The binder covers a surface of a bacterial ferredoxin where small hydrophobic side chains, a proline and a methionine form a patch bordered by acidic residues. The starting design is a helical minibinder of 80 residues.

Target sequence: MDTEKIKIGKLMIDRNLCIGAASCIAVAPSTFELDPDNKAVLRRKAMPPTSDATARADLEDQGVDDEMLLLAAKSCPTQAIIVYDEEGKQIYP

Starting design: SARRILRKFAKLFKKAYGKEDPEAVKIVEKIAKMSDDEAVDELIRLGEALAEKGEPYRRMAIALIGFGEFLAMLIEEERQ

Folding the sequences together gives this model.
């Protein structure tokens, strides 16, 4: 049996932890951007970007690879990106 | 591997900016076919050139420079 592939269901950004390091934008530019306050926000389809919990179905790039999303989250020096699985369980950090 | 991650980045960059700047995407796609060390240098050079153009290109510049630095770190880790 193959090693389980993590299936990300939603993401959230804790604005209090985000220092604007931009590592997540660098790793996953189709999903993350900086807002005017230099905080990372999630790009959404047909809606303004947000730090609020955002389901994968609502992301601008709904097909982004789970590996790249998790790598983006792990690159954040303050662990500001919260990752949840398809059942809503926090899987990172 | 650094090579696989670079290919994935090029696809994400195209999704992010393909409508806004198709020429920048073409350059990134060519960069993704370069050697790992050349790709690092060229990603950063492109990002710096875009940053000099001002605000409309800031997002692309941040992504390119940041990924070039990240890729350099991945390459170094693979050699150890």
């Amino acid at each position: 049996m193959d090693t389980e592939k993590i299936k990300i269901g939603k993401l959230m950004i804790d604005r209090n932890l985000c220092i604007g390091a931009a590592s997540c934008i660098a790793v996953a530019p189709s999903t993350f951007e900086l807002d005017p306050d230099n905080k990372a926000v999630l790009r959404r389809k047909a809606m303004p970007p947000t730090s609020d919990a955002t389901a994968r179905a609502d992301l601008e790039d709904q097909g982004v690879d789970d590996e790249m999303l998790l790598l983006a989250a792990k690159s954040c020096p303050t662990q500001a990106i919260i990752v949840y699985d398809e059942e809503g369980k926090q899987i990172y950090p | 591997s650094a090579r696989r991650i670079l290919r994935k980045f090029a696809k994400l960059f195209k999704k992010a900016y393909g409508k806004e700047d198709p020429e920048a995407v073409k350059i990134v796609e060519k960069i993704a076919k370069m050697s790992d060390d050349e790709a690092v240098d060229e990603l950063i050079r492109l990002g710096e050139a875009l940053a000099e153009k001002g605000e409309p290109y800031r997002r692309m510049a941040i992504a390119l420079i940041g990924f070039g630095e990240f890729l350099a770190m991945l390459i170094e880790e693979e050699r150890q």

The target's patch includes Ala26, Val27, Ala28, Pro29, Val64, Met68 and Leu71, with Glu33, Asp61, Asp65 and Glu67 around it. The binder meets it with helices 1 and 4. All structures and binding effects described here are computed rather than measured, so however plausible, they remain predictions. Each trial makes one mutation in the working design, the best binder up to that point, and is judged against it.

## Trial 1: Arg4 to Leu

Changing arginine 4 to leucine in helix 1 is predicted to be damaging. The arginine forms a salt bridge with target Glu67, while the variant cannot be placed reliably on the target. Losing the charge pairing is a likely cause, and Arg4 stays.

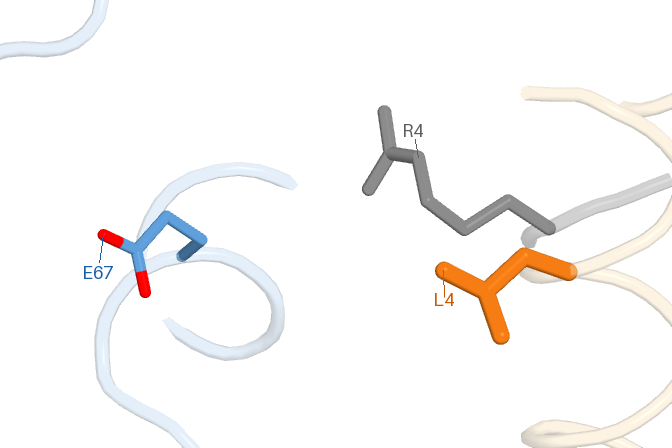
Arginine 4 to leucine beside target Glu67, with the old side chain in gray, the new one in orange and target residues in blue. These views use one predicted model apiece and draw its polar contacts as dashes; the text counts only contacts that most of the models share.

## Trial 2: Phe70 to Tyr

In helix 4, phenylalanine 70 to tyrosine is predicted to be damaging. Phenylalanine rests against target Val27 and Leu71, and no dependable binding arrangement emerges with tyrosine. The added hydroxyl may fit poorly at the tip of a rigid ring.

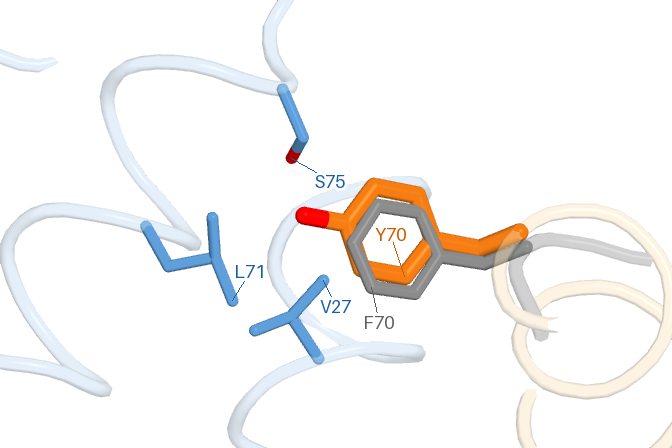
Phenylalanine 70 to tyrosine, with target Val27, Leu71 and Ser75.

## Trial 3: Lys15 to Arg

Mutating lysine 15 to arginine in helix 1 is predicted to be highly advantageous. Lysine lies against target Asp61 and forms a salt bridge with it. Arginine preserves this and also reaches target Gly63, packing against it and hydrogen bonding to its backbone. The broad guanidinium group probably helps by engaging the acid and the loop backbone together. Arg15 enters the working design.

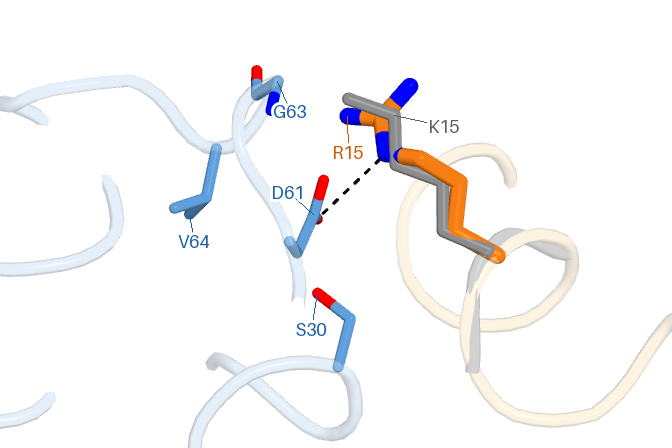
Lysine 15 to arginine, with target Ser30, Asp61, Gly63 and Val64.

## Trial 4: Leu12 to Gly

Leucine 12 to glycine, in helix 1, is predicted to be severely damaging. Leucine nestles among target Ala28, Pro29, Val64 and Met68, whereas the variant has no convincing bound position. Glycine removes the hydrophobic side chain and may also loosen the helix, so the leucine remains.

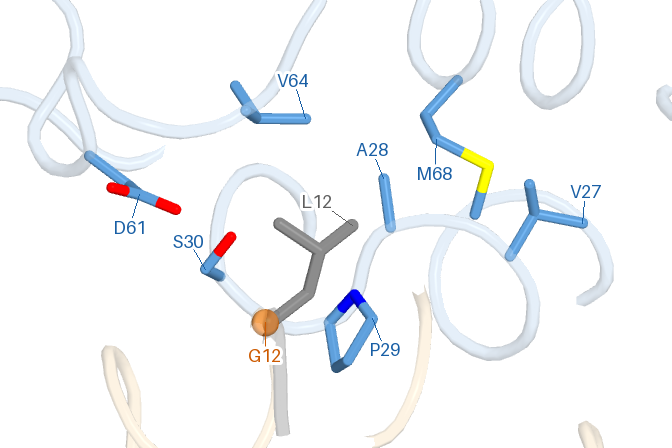
Leucine 12 to glycine among target residues including Ala28, Pro29, Val64 and Met68.

## Trial 5: Phe9 to Trp

The prediction for phenylalanine 9 to tryptophan, in helix 1, is advantageous. Phenylalanine leans on target Pro29; tryptophan instead packs against target Val27 and hydrogen bonds to the backbone of target Ala26. Elsewhere, binder Ile5 regains its starting contact with target Glu67, and binder Phe67 leaves target Ala26. The indole NH, a donor that phenylalanine lacks, plausibly explains the gain. Trp9 is carried forward.

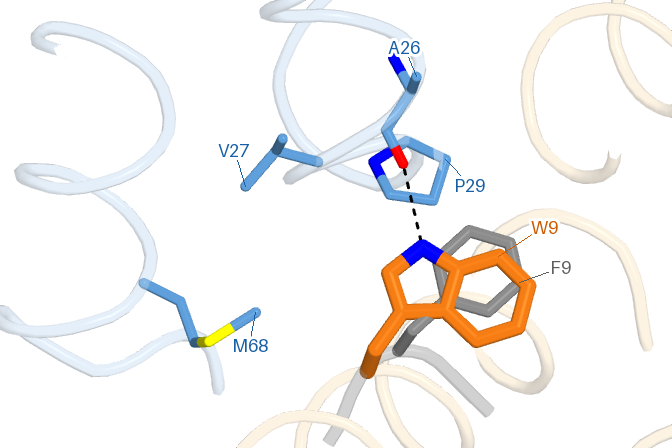
Phenylalanine 9 to tryptophan, with target Ala26, Val27, Pro29 and Met68.

## Trial 6: Lys8 to Trp

A strongly damaging effect is predicted for lysine 8 to tryptophan in helix 1. Lysine lies along target Asp65 and Met68 and forms salt bridges with Asp65 and Glu67. The variant finds no trustworthy placement, suggesting that a bulky neutral ring cannot replace a flexible cation at this acidic edge.

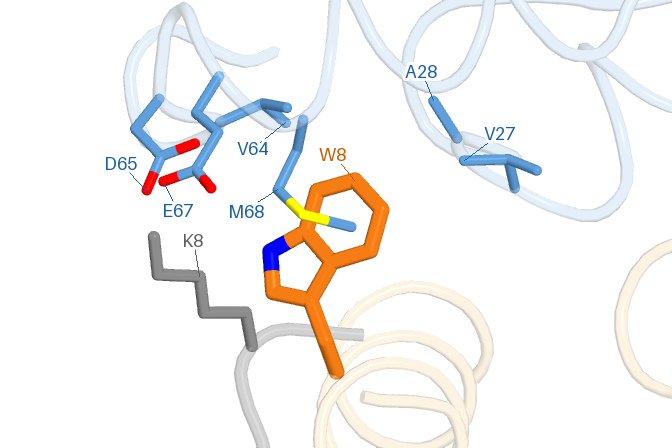
Lysine 8 to tryptophan near target residues including Asp65, Glu67 and Met68.

## Trial 7: Arg4 to Glu

Switching arginine 4 to glutamate is predicted to be damaging. The salt bridge to target Glu67 disappears, the glutamate finds no lasting partner, and binder Ile5 also loses its packing against Glu67. Together with the leucine result, this points to a preference for positive charge here.

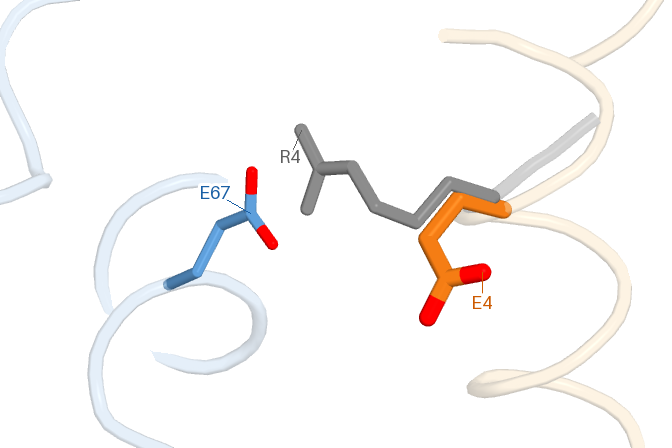
Arginine 4 to glutamate, with target Glu67.

## Trial 8: Gly66 to Arg

On helix 4, glycine 66 to arginine is predicted to be damaging. Glycine only grazes target Ala26, while arginine packs against it. The added contact does not explain the result, and the working design keeps glycine.

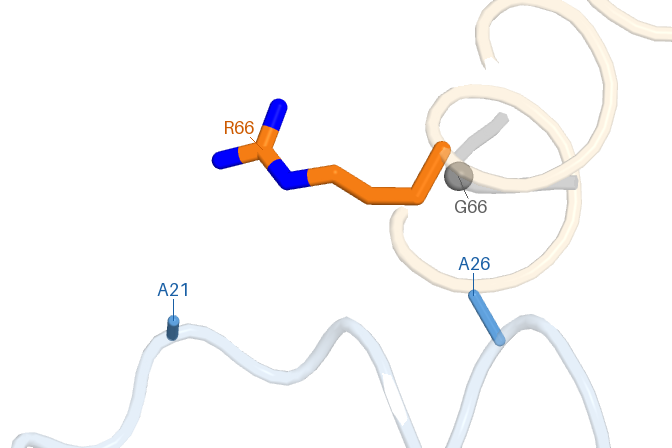
Glycine 66 to arginine, with target Ala21 and Ala26.

## Trial 9: Leu12 to Phe

Changing leucine 12 to phenylalanine is predicted to be severely damaging. Leucine's fit among target Ala28, Pro29, Val64 and Met68 gives way to an uncertain complex. Hydrophobicity alone appears insufficient, and the site may need leucine's size and branched shape.

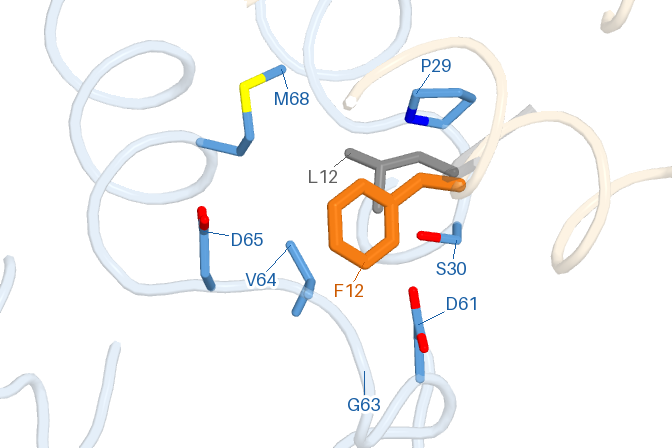
Leucine 12 to phenylalanine, overlaid on the earlier design's pose, near target residues including Pro29, Val64 and Met68.

## Trial 10: Arg59 to Tyr

Arginine 59 to tyrosine, in helix 4, is predicted to be highly damaging. In the working design the arginine makes only glancing contact with target Glu33, yet the variant cannot be positioned with confidence. Attraction to the acidic target may matter, though so faint a contact does not account for so large an effect.

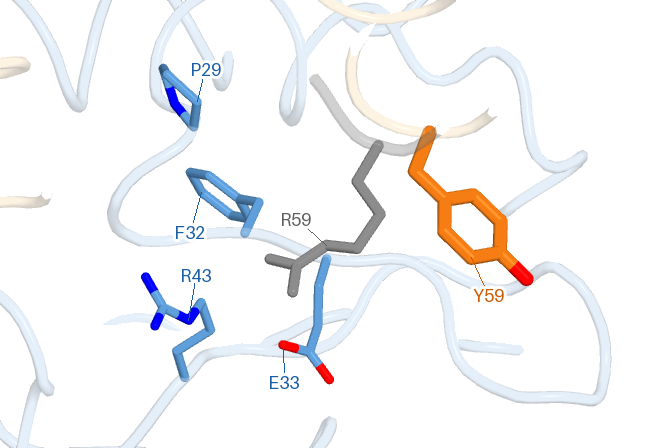
Arginine 59 to tyrosine, overlaid on the earlier design's pose, with target Pro29, Phe32, Glu33 and Arg43.

## Trial 11: Phe70 to Gln

Mutating phenylalanine 70 to glutamine is predicted to be tolerated, with essentially no change. Glutamine holds on to target Val27 but loses Leu71, while binder Trp9 gains packing against target Met68 and binder Tyr17 against target Pro29. These gains may offset the loss, and an aromatic ring seems dispensable here. The working design retains Phe70.

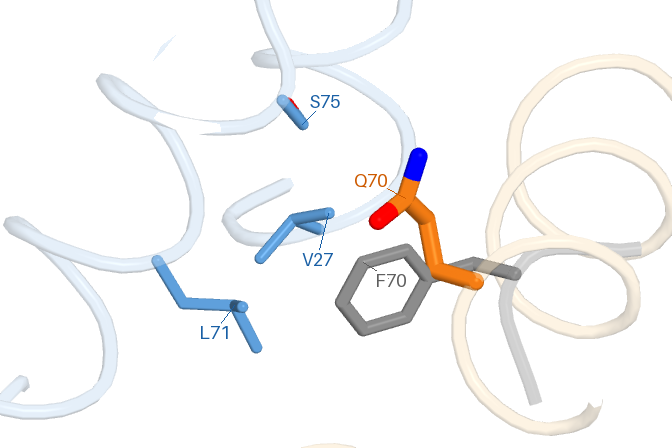
Phenylalanine 70 to glutamine, with target Val27, Leu71 and Ser75.

## Trial 12: Leu12 to Glu

For leucine 12 to glutamate, the predicted effect is severely damaging. The binder shifts, and of leucine's target partners the glutamate keeps only Met68, while lying against the like-charged target Asp65. Binder Lys8, Trp9 and Phe13 gain packing against target Glu67, Met68 and Pro29, respectively. However, binder Ile5 stops packing against target Glu67 and Met68, as does binder Arg15 against target Asp61. Lost hydrophobic fit and charge repulsion probably both contribute.

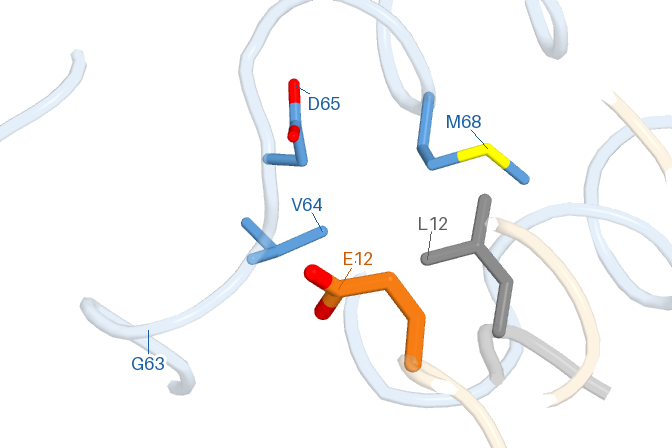
Leucine 12 to glutamate, with the old binder overlaid on the new pose beside target Gly63, Val64, Asp65 and Met68.

## Trial 13: Ala63 to Thr

In helix 4, alanine 63 to threonine is predicted to be strongly advantageous. Alanine merely brushes target Ile25, Ala26 and Pro29, whereas threonine packs against Ala26 and Pro29. Its slightly larger, branched side chain seems to fill space that alanine leaves open. Thr63 joins Arg15 and Trp9 in the working design.

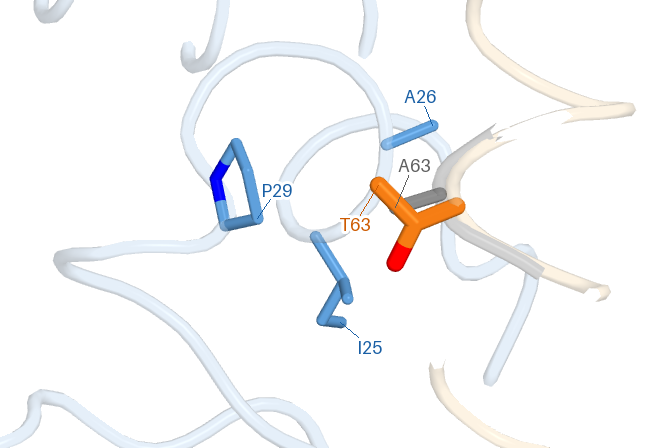
Alanine 63 to threonine, with target Ile25, Ala26 and Pro29.

## Trial 14: Arg4 to Tyr

A damaging effect is predicted for arginine 4 to tyrosine. The salt bridge with target Glu67 dwindles to a marginal touch. Aliphatic, acidic and aromatic replacements all fall short, which supports a role for the positive charge.

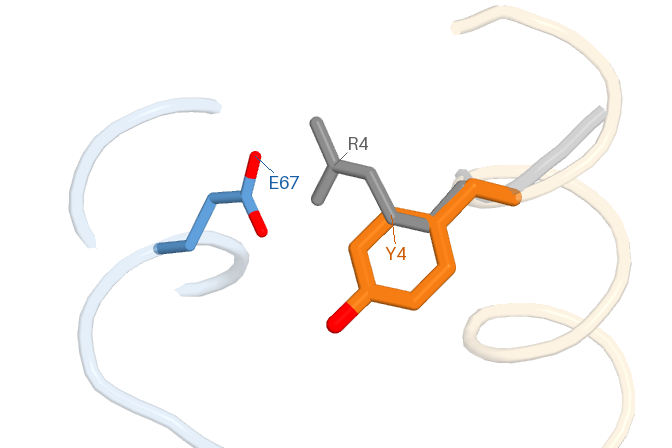
Arginine 4 to tyrosine, with target Glu67.

## Trial 15: Ile62 to Asn

Isoleucine 62 to asparagine, in helix 4, is predicted to be highly damaging. Isoleucine only skims target Ala22 and Ala26, but the variant yields no reliable complex. These contacts explain little; a polar residue with low helix propensity may instead unsettle the binder itself.

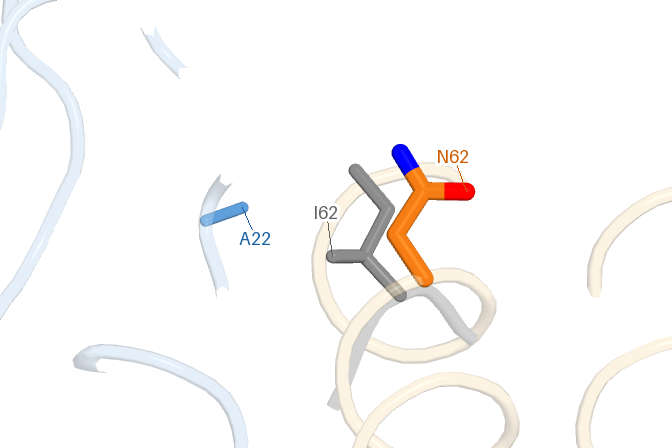
Isoleucine 62 to asparagine, overlaid on the earlier design's pose, with target Ala22.

## Trial 16: Tyr17 to His

Changing tyrosine 17 to histidine in helix 1 is predicted to be damaging. In the working design tyrosine rests on target Pro29. Histidine makes no persistent target contact, and the binder sits differently. Aromatic rings often pack well against proline, and the smaller, more polar imidazole may be a poor substitute.

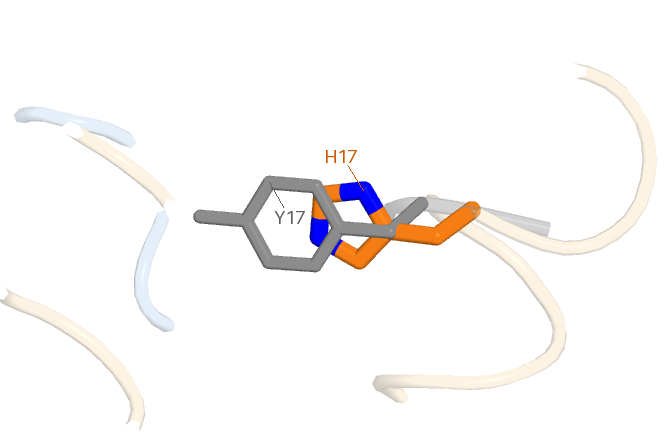
Tyrosine 17 to histidine, with the old binder overlaid on the new pose and no target residue near enough to draw.

## Trial 17: Ala16 to Asn

On helix 1, alanine 16 to asparagine is predicted to be strongly damaging. Alanine fits against target Pro29 and Ser30. Asparagine keeps Pro29, loses Ser30 and hydrogen bonds to target Arg43, while binder Arg4 gains packing and a salt bridge with target Glu4. Binder Leu12, however, loses target Ala28 and Pro29. The larger side chain may disturb central packing that is worth more than the new polar contacts.

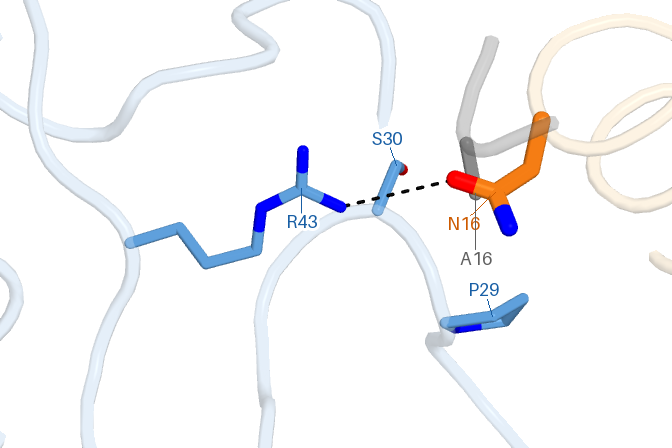
Alanine 16 to asparagine, with target Pro29, Ser30 and Arg43.

## Trial 18: Tyr17 to Arg

Tyrosine 17 to arginine is predicted to be severely damaging. The ring that lies on target Pro29 is gone, and the binder's placement becomes uncertain. As with histidine, the loss of tyrosine's packing surface is a plausible cause, and added positive charge does not appear to compensate.

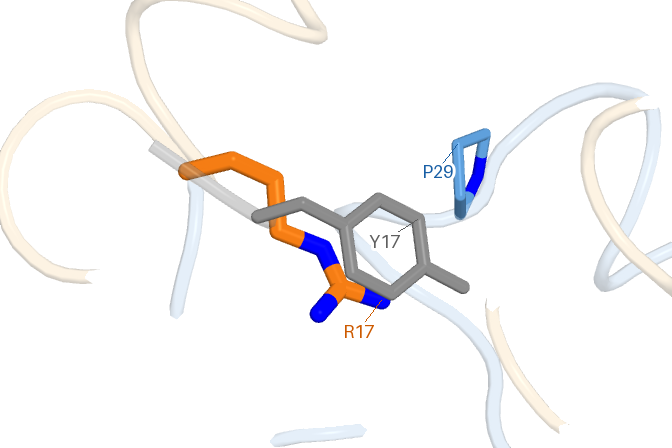
Tyrosine 17 to arginine, overlaid on the earlier design's pose, with target Pro29.

## Trial 19: Gly66 to Ala

Mutating glycine 66 to alanine is predicted to be highly damaging. Both residues make only faint contact with target Ala26, so the contacts offer no explanation. Simple crowding is doubtful too, since the much larger arginine does less predicted harm. Gly66 stays.

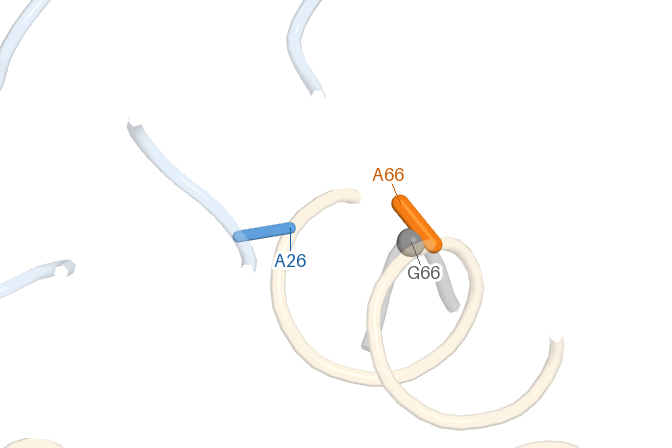
Glycine 66 to alanine, with target Ala26.

## The resulting design

The best design overall combines lysine 15 to arginine, phenylalanine 9 to tryptophan and alanine 63 to threonine. It is predicted to be far better than the starting design, and its interface is modelled with confidence.

Final design: SARRILRKWAKLFKRAYGKEDPEAVKIVEKIAKMSDDEAVDELIRLGEALAEKGEPYRRMAITLIGFGEFLAMLIEEERQ

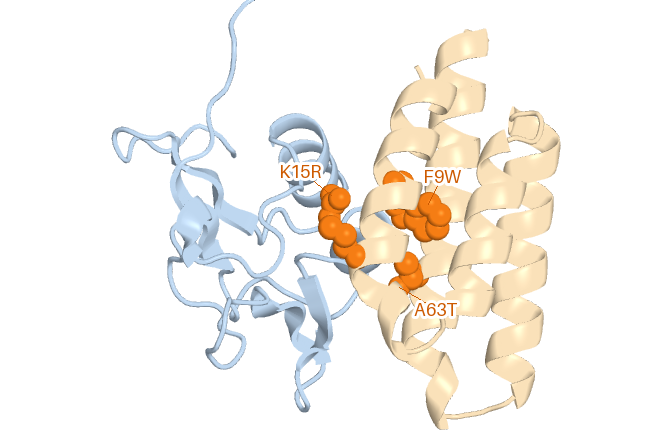
The final complex, with the target in pale blue, the binder in pale orange and side chains that differ from the start as orange spheres.

## What this target wants

Over the hydrophobic patch, the predictions favor a close fit. Binder Leu12 is central, with smaller, aromatic and acidic replacements all heavily disfavored. Around target Pro29, they favor a small Ala16, an aromatic Tyr17 and a compact, branched Thr63 on the binder, while binder Trp9 combines packing with a backbone hydrogen bond. Binder Ile5, which is untested, covers target Met68 and Leu71. Binder position 70 accepts phenylalanine or glutamine, but tyrosine is disfavored.

At the acidic border, the predictions favor positive side chains: binder Arg4 for target Glu67, Lys8 for target Asp65 and Glu67, and Arg15 for target Asp61 and the Gly63 backbone. Binder Arg59 is also worth keeping; in the final model it hydrogen bonds to the backbone of target Pro29 and Phe32, despite lying near the positive target Arg43.

The predictions argue against removing these charges, against adding polar contacts at the expense of Leu12's packing, and against assuming that binder Ile62 and Gly66 are free to change because they hardly meet the target.